# Fitting a helical minibinder to a Treponema glutaredoxin domain

The site on this glutaredoxin domain-containing protein from Treponema poses a mixed chemical problem. Nonpolar side chains are spread over loops and a helix, with charges and exposed backbone groups among them. A binder has to cover the greasy surface while leaving the polar groups either a partner or access to water.

Target sequence: MLNVYGSKMCPDCIELEKAFAAEGVAYEYHDITGNLKELKAFLALRDSNEKFAKAKEKGLIGIPIVQTEDGSLTFKWQEFLKTPPQKAECSDGVCGVPQK

Starting minibinder, 94 residues: DREEWIKKIYKQIMEVFEEVKEKFREIKRKRERKGGKEEEEEVEEAIEQAMMQILQMAQMFIEEIRKNGDESKEEWKPIQNIILQLLAFIREND

Predicted starting complex, target first:
Amino acid sequence: MLNVYGSKMCPDCIELEKAFAAEGVAYEYHDITGNLKELKAFLALRDSNEKFAKAKEKGLIGIPIVQTEDGSLTFKWQEFLKTPPQKAECSDGVCGVPQK
Amino acid sequence: DREEWIKKIYKQIMEVFEEVKEKFREIKRKRERKGGKEEEEEVEEAIEQAMMQILQMAQMFIEEIRKNGDESKEEWKPIQNIILQLLAFIREND
């Protein structure tokens, strides 16, 4: 199922859990500050994936992050909600909508 | 003064973290001289417990701040820095 890496202390991660619970989104939560096994597992994931490059540049941990069953990683956790918040299309029909 | 209390707690957390780093350096030096599988496991467990203590102190810190109604991301910033230092410490020391 979905695997979420986050921290119970992180505001964005708290938001994710509230939203997933409200819509009944199935997921497994890996609290990286709840035990060192999860912290070390997250470090290995963070060190082996280019997905974290921008977070590292900005001095951020890179949470919450969602890993799907196929191993893909995404920071766009809102996309798993039934009514995900939609970024406004830029002007009339020309703008990137987030892919994935 | 609340601001001074916050600075004091953060300083205490960082002092504990520096003590953990120093003990780990001592243990690495011992391991290089002697080498011993069972001694290594006990030492690794002690370091892990100390790192968990640091995370628990950070949790208590942020929970105390949030009791007083401050839900801004500003209180998360020093916690995020502590976590980043733990990640760097783990990477550095395998």

Every structure and outcome here is computed, and none has been confirmed by experiment.

Initially, binder helix 2 lies along target M9, T33 and L36, while helix 3 runs from target P11 past I61 to L43 and D47. Each candidate is made from, and compared with, the parent sequence, meaning the best design so far.

## 1. R66A

Against the parent sequence, R66A is predicted to give a poorer binder. Binder R66, on helix 2, hydrogen-bonds to the backbone of target M9, whereas alanine makes no lasting contact. A methyl group has neither the reach nor a hydrogen-bond donor, which probably explains the loss. R66 stays.

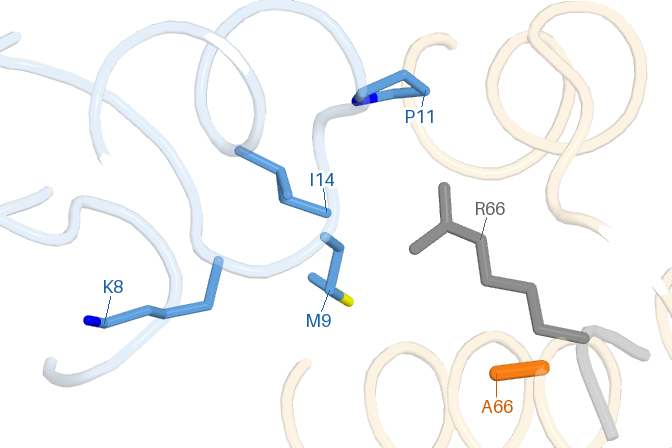
R66A near target K8, M9, P11 and I14, with the old side chain gray, the new one orange and target residues blue. Here and below, any dashes link polar atoms that lie close in one sampled model; the text follows the consensus of the predictions, so the two can differ.

## 2. L55G

Following L55G, the target is expected to be bound less well. Binder L55, on helix 2, rests against target T33; glycine only grazes M9. The salt bridge to target K40 passes from binder E48 to E44, and binder E44 and I47 meet target L36 as M52 leaves it. These adjustments apparently cannot offset the missing side chain, and glycine may also loosen the helix. L55 is retained.

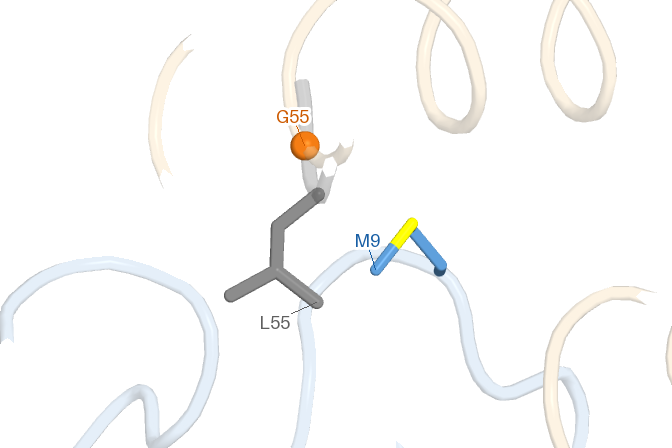
L55G beside target M9, with the old binder laid onto the new pose.

## 3. L87Q/I90T

When L87Q/I90T is introduced, the modelled complex is far weaker. Both original helix 3 residues cover target L39 and L43, and I90 also touches target K40. The candidate cannot be placed reliably. Polar groups probably suit this leucine patch poorly, though the two effects cannot be separated. Neither replacement is kept.

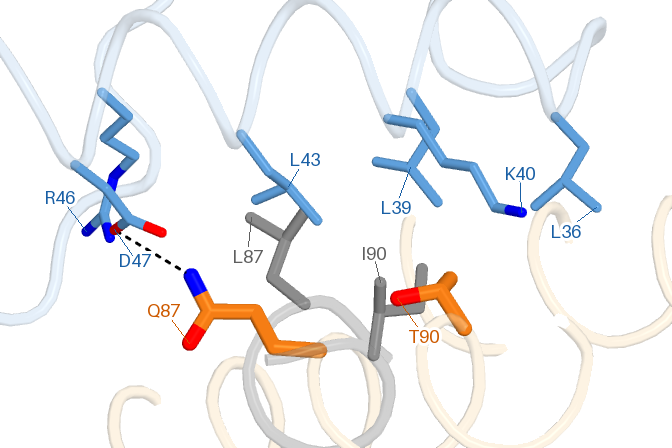
L87Q/I90T facing target L36, L39, K40 and L43.

## 4. W76N/R91P

Predicted binding after W76N/R91P: greatly reduced. On helix 3, binder W76 spans target M9, C10, P11, I61 and I63. Binder R91 touches target L43 and pairs with D47, although the like-charged R46 is close. No dependable pose remains. Asparagine offers much less surface, while proline removes the charge and may distort the helix; either could be responsible. Both are dropped.

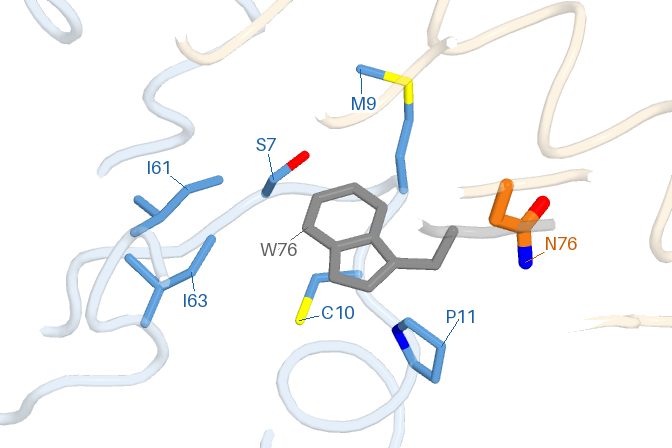
W76N among target M9, C10, P11, I61 and I63, with the candidate laid onto the earlier pose.

## 5. W76V

Should W76V be made, recognition of the target is predicted to deteriorate sharply. The broad contact of the indole ring gives way to an uncertain placement. Valine is also nonpolar, so greasiness alone seems insufficient: this parent sequence probably depends on the size and shape of tryptophan. W76 stays.

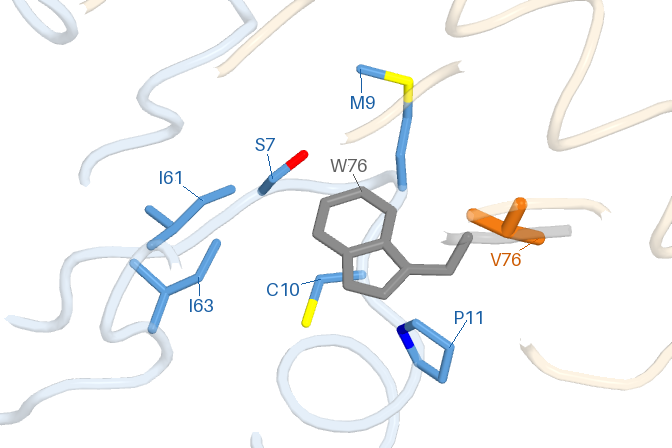
W76V near target M9, C10, P11, I61 and I63, superimposed on the earlier pose.

## 6. I62F

Note that I62F is expected to leave the strength of the complex about the same. Either side chain at this helix 2 position lies against target M9, so the ring fits but finds no new partner. Binder Q59 gains a hydrogen bond to the backbone of target T33 without evident benefit. The parent sequence stands.

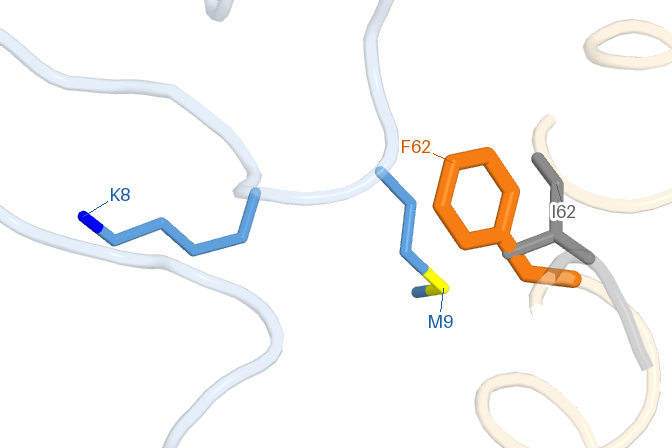
I62F beside target K8 and M9.

## 7. L55I/Q59H

Against the parent sequence, L55I/Q59H is predicted to give a comparable binder. On helix 2, isoleucine preserves the contact with target T33, and histidine the one with target M9. Taken with L55G, this suggests that binder position 55 needs some bulk but tolerates different branching. Neither replacement is carried forward.

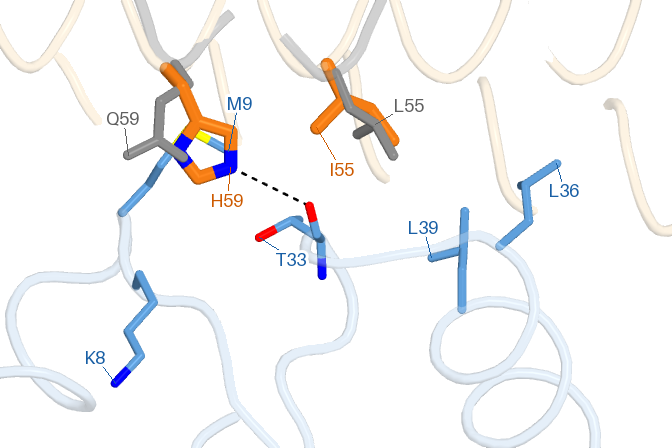
L55I/Q59H with target M9, T33, L36 and L39.

## 8. K73R/W76V

Following K73R/W76V, the target is expected to be bound far less well. Binder K73, in a loop, touches target P11 and forms a salt bridge with D12; the candidate has no trustworthy pose for comparison. Arginine preserves the charge, and W76V alone gives a similar outcome, so losing tryptophan is the likely cause. The pair is discarded.

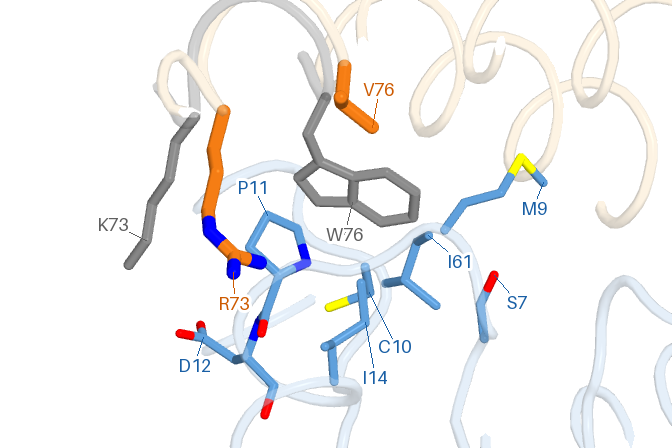
K73R/W76V near target M9, P11, D12 and I61, superimposed on the earlier pose.

## 9. S72G

When S72G is introduced, the modelled complex is tighter. Neither serine nor glycine at this loop position holds a target contact. Elsewhere, binder L84 reaches target G59, and binder K73 loses its salt bridge to target D12. These contacts do not clearly explain the gain, though glycine may let the loop turn more easily. S72G enters the parent sequence.

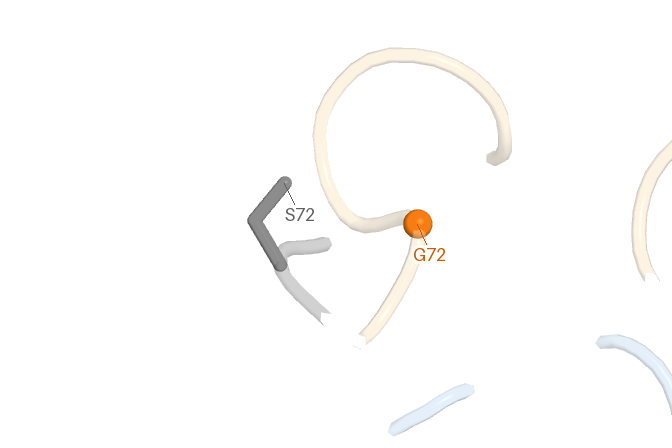
S72G, with the old binder laid onto the new pose and no target residue near enough to draw.

## 10. Q59M/L87F

Predicted binding after Q59M/L87F: improved. On helix 2, methionine keeps target M9 and adds T33. On helix 3, phenylalanine keeps target L39 and L43 and adds I61, linking the target's helix to a neighbouring loop.

The pose also shifts. Binder M52 gains target T33 and L39, and binder Q56 gains target M9. Binder E48 loses its salt bridge to target K40, while binder M51 and A58 leave target L36 and M9, respectively. Fuller nonpolar coverage plausibly helps, but neither replacement can be credited alone. Both are carried forward.

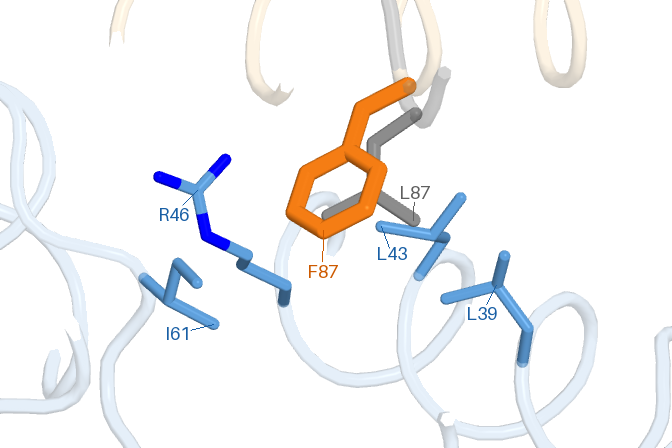
L87F among target L39, L43, R46 and I61.

## 11. N81R

Should N81R be made, predicted recognition continues essentially unaltered. Although this position is on helix 3, neither asparagine nor arginine engages the target steadily, so the added charge seems to have no partner there. N81 remains.

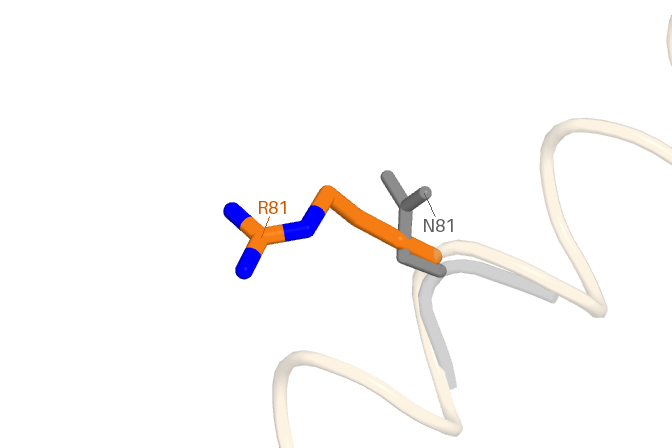
N81R, with no target residue close enough to draw.

## 12. F17Q/R91A

Note that F17Q/R91A is expected to weaken the complex greatly. Binder R91 now lies against target L43, A44 and D47, forming a salt bridge to D47 that alanine cannot make. Binder F17, on helix 1, has no stable target contact but may support the fold. With no reliable pose, damage to the interface cannot be distinguished from damage to the fold. Both replacements are dropped.

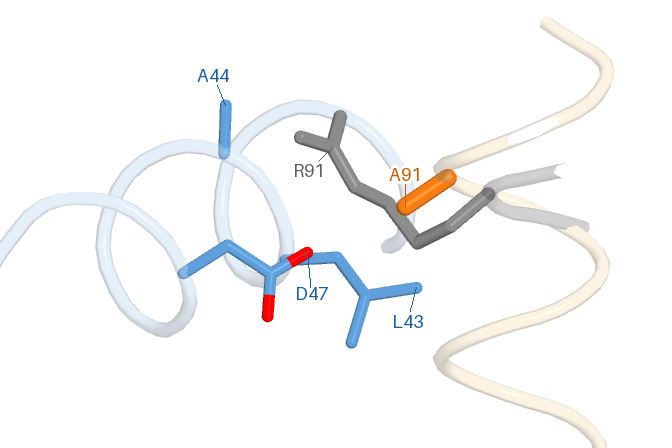
R91A opposite target L43, A44 and D47.

## 13. M60S/Q80L

Against the parent sequence, M60S/Q80L is predicted to give a better binder. Binder Q80, on helix 3, hydrogen-bonds to the backbone of target G59 and touches V94; leucine instead settles against target L60 and I61. Binder position 60, on helix 2, only brushes target M9 before and after, and binder M59 loses target T33. The new nonpolar packing is the likelier explanation, although Q80L is not tested alone. Both replacements join the parent sequence.

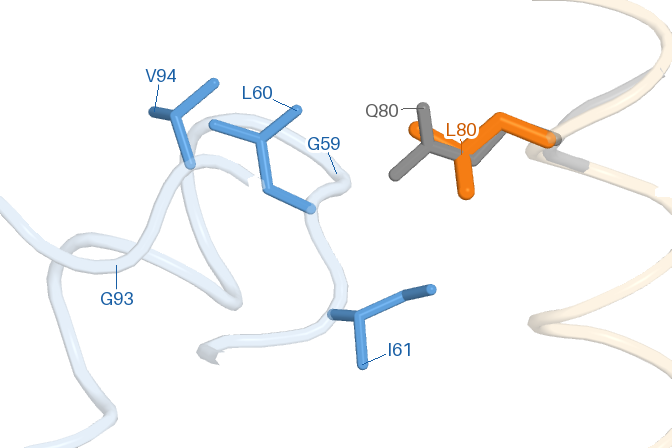
Q80L beside target G59, L60, I61 and V94.

## 14. Q56R/I90V

Following Q56R/I90V, the target is expected to be bound about as well as before. On helix 2, arginine keeps glutamine's contact with target M9 and its hydrogen bond to the T33 backbone, and adds packing against T33. On helix 3, valine still meets target L36, K40 and L43. Binder L55 also reaches target L39. The existing interactions seem largely preserved, and the parent sequence stands.

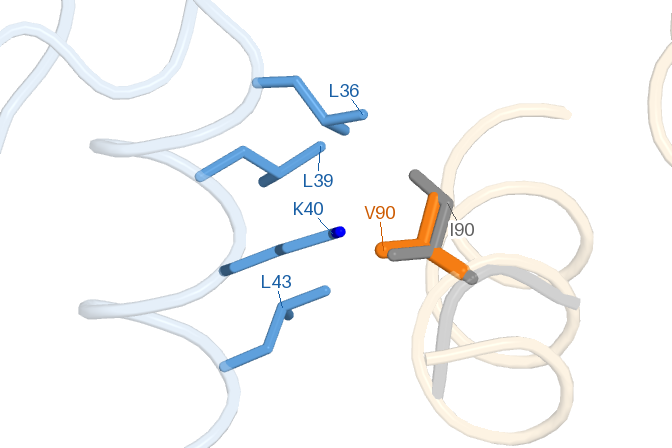
I90V against target L36, L39, K40 and L43.

## 15. R66A

When R66A is introduced into the present parent sequence, the modelled complex is far weaker. Binder R66 now hydrogen-bonds to the backbone of target C95 and G96 and rests on G96; with alanine, no convincing placement emerges. The penalty exceeds that in candidate 1, suggesting that the current pose relies more heavily on this arginine. R66 stays.

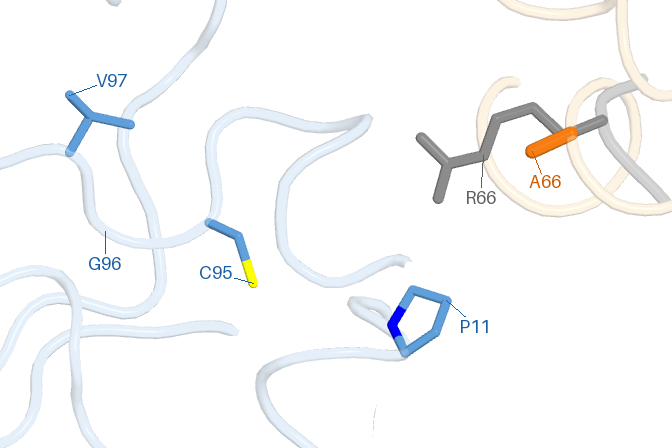
R66A near target P11, C95, G96 and V97.

## 16. R66A/I82L

Predicted binding after R66A/I82L: greatly reduced. The arginine that holds target C95 and G96 is again removed, and the pose is again uncertain. Binder I82, on helix 3, has no persistent target contact. R66A alone probably accounts for the result, with no sign of rescue by leucine. Neither is kept.

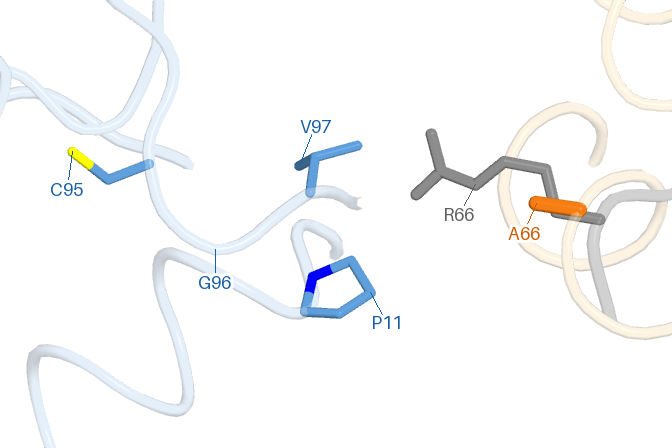
R66A in this candidate, with target P11, C95, G96 and V97.

## 17. E39K/E63M

Should E39K/E63M be made, recognition is predicted to stay about the same. Both positions are on helix 2. Binder position 39 makes no regular target contact with either charge, and position 63 touches target P11 as glutamate or methionine, suggesting that this contact needs no charge. Binder I83 loses target I61. The parent sequence is unchanged.

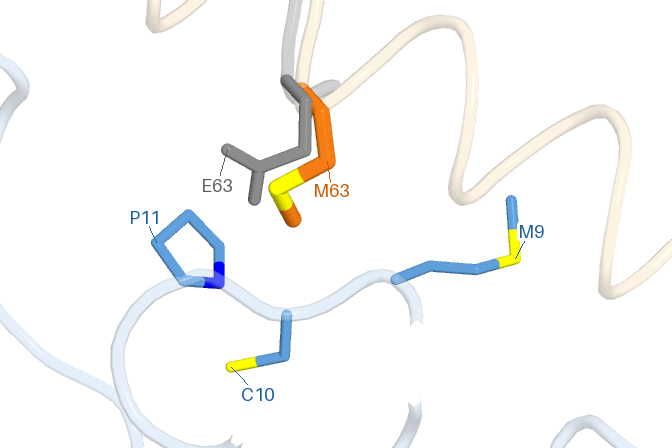
E63M beside target M9, C10 and P11.

## 18. M52N/E71D

Note that M52N/E71D is expected to weaken the complex severely. Binder M52, on helix 2, spreads across target T33, N35, L36 and L39, whereas binder E71, in a loop, has no settled target contact. The candidate lacks a dependable pose. Short, polar asparagine is probably a poor substitute for flexible methionine, although the loop replacement may contribute. Both are discarded.

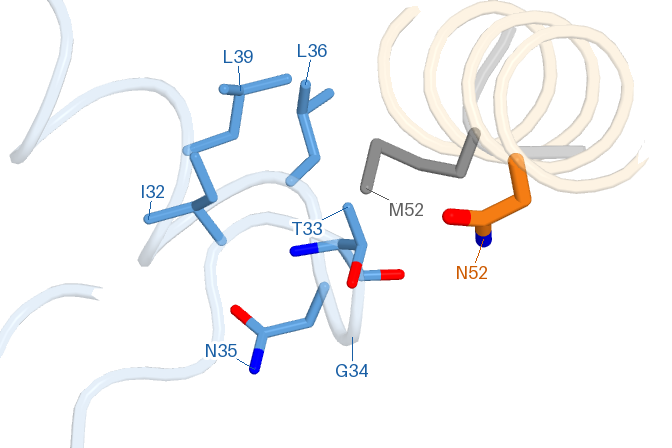
M52N near target T33, N35, L36 and L39, superimposed on the earlier pose.

## What this target wants from a binder

The best design carries Q59M/M60S/S72G/Q80L/L87F. It is predicted to bind far better than the starting design, and its interface is modelled with confidence.

Final sequence: DREEWIKKIYKQIMEVFEEVKEKFREIKRKRERKGGKEEEEEVEEAIEQAMMQILQMAMSFIEEIRKNGDEGKEEWKPILNIILQLFAFIREND

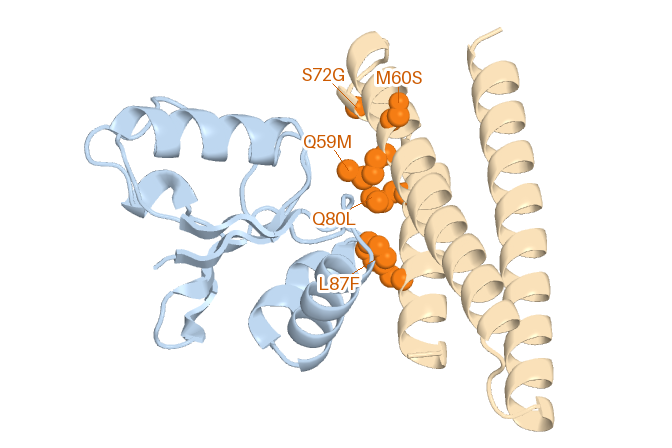
The whole final complex, with the target pale blue, the binder pale orange and side chains that differ from the start as orange spheres.

The predictions favor nonpolar coverage from two helices. On binder helix 2, M52 covers the target from T33 to L39, L55 meets target T33, and M59 meets target M9. On helix 3, L80 covers target L60 and I61, while aromatic F87 links target I61 to L39 and L43. Either isoleucine or valine appears to serve at binder position 90. Much of this evidence comes from paired replacements, so individual roles remain inferences.

Around that surface, the predictions favor long polar side chains with definite partners: most clearly binder R66, which reaches the target backbone, and probably R91, which pairs with target D47. Glutamine or arginine at binder position 56 can hydrogen-bond to the backbone of target T33. Glycine is favored at binder loop position 72 despite making no steady contact.

The predictions disfavor alanine at binder position 66, glycine at 55, and the candidates that put polar residues at 52 or at 87 and 90. They also argue for keeping binder W76, although it is tested only in the starting pose and touches target L60 in the final one. More tentatively, they suggest avoiding proline in helix 3 and polar replacements for binder F17, which may help hold the binding helices in place.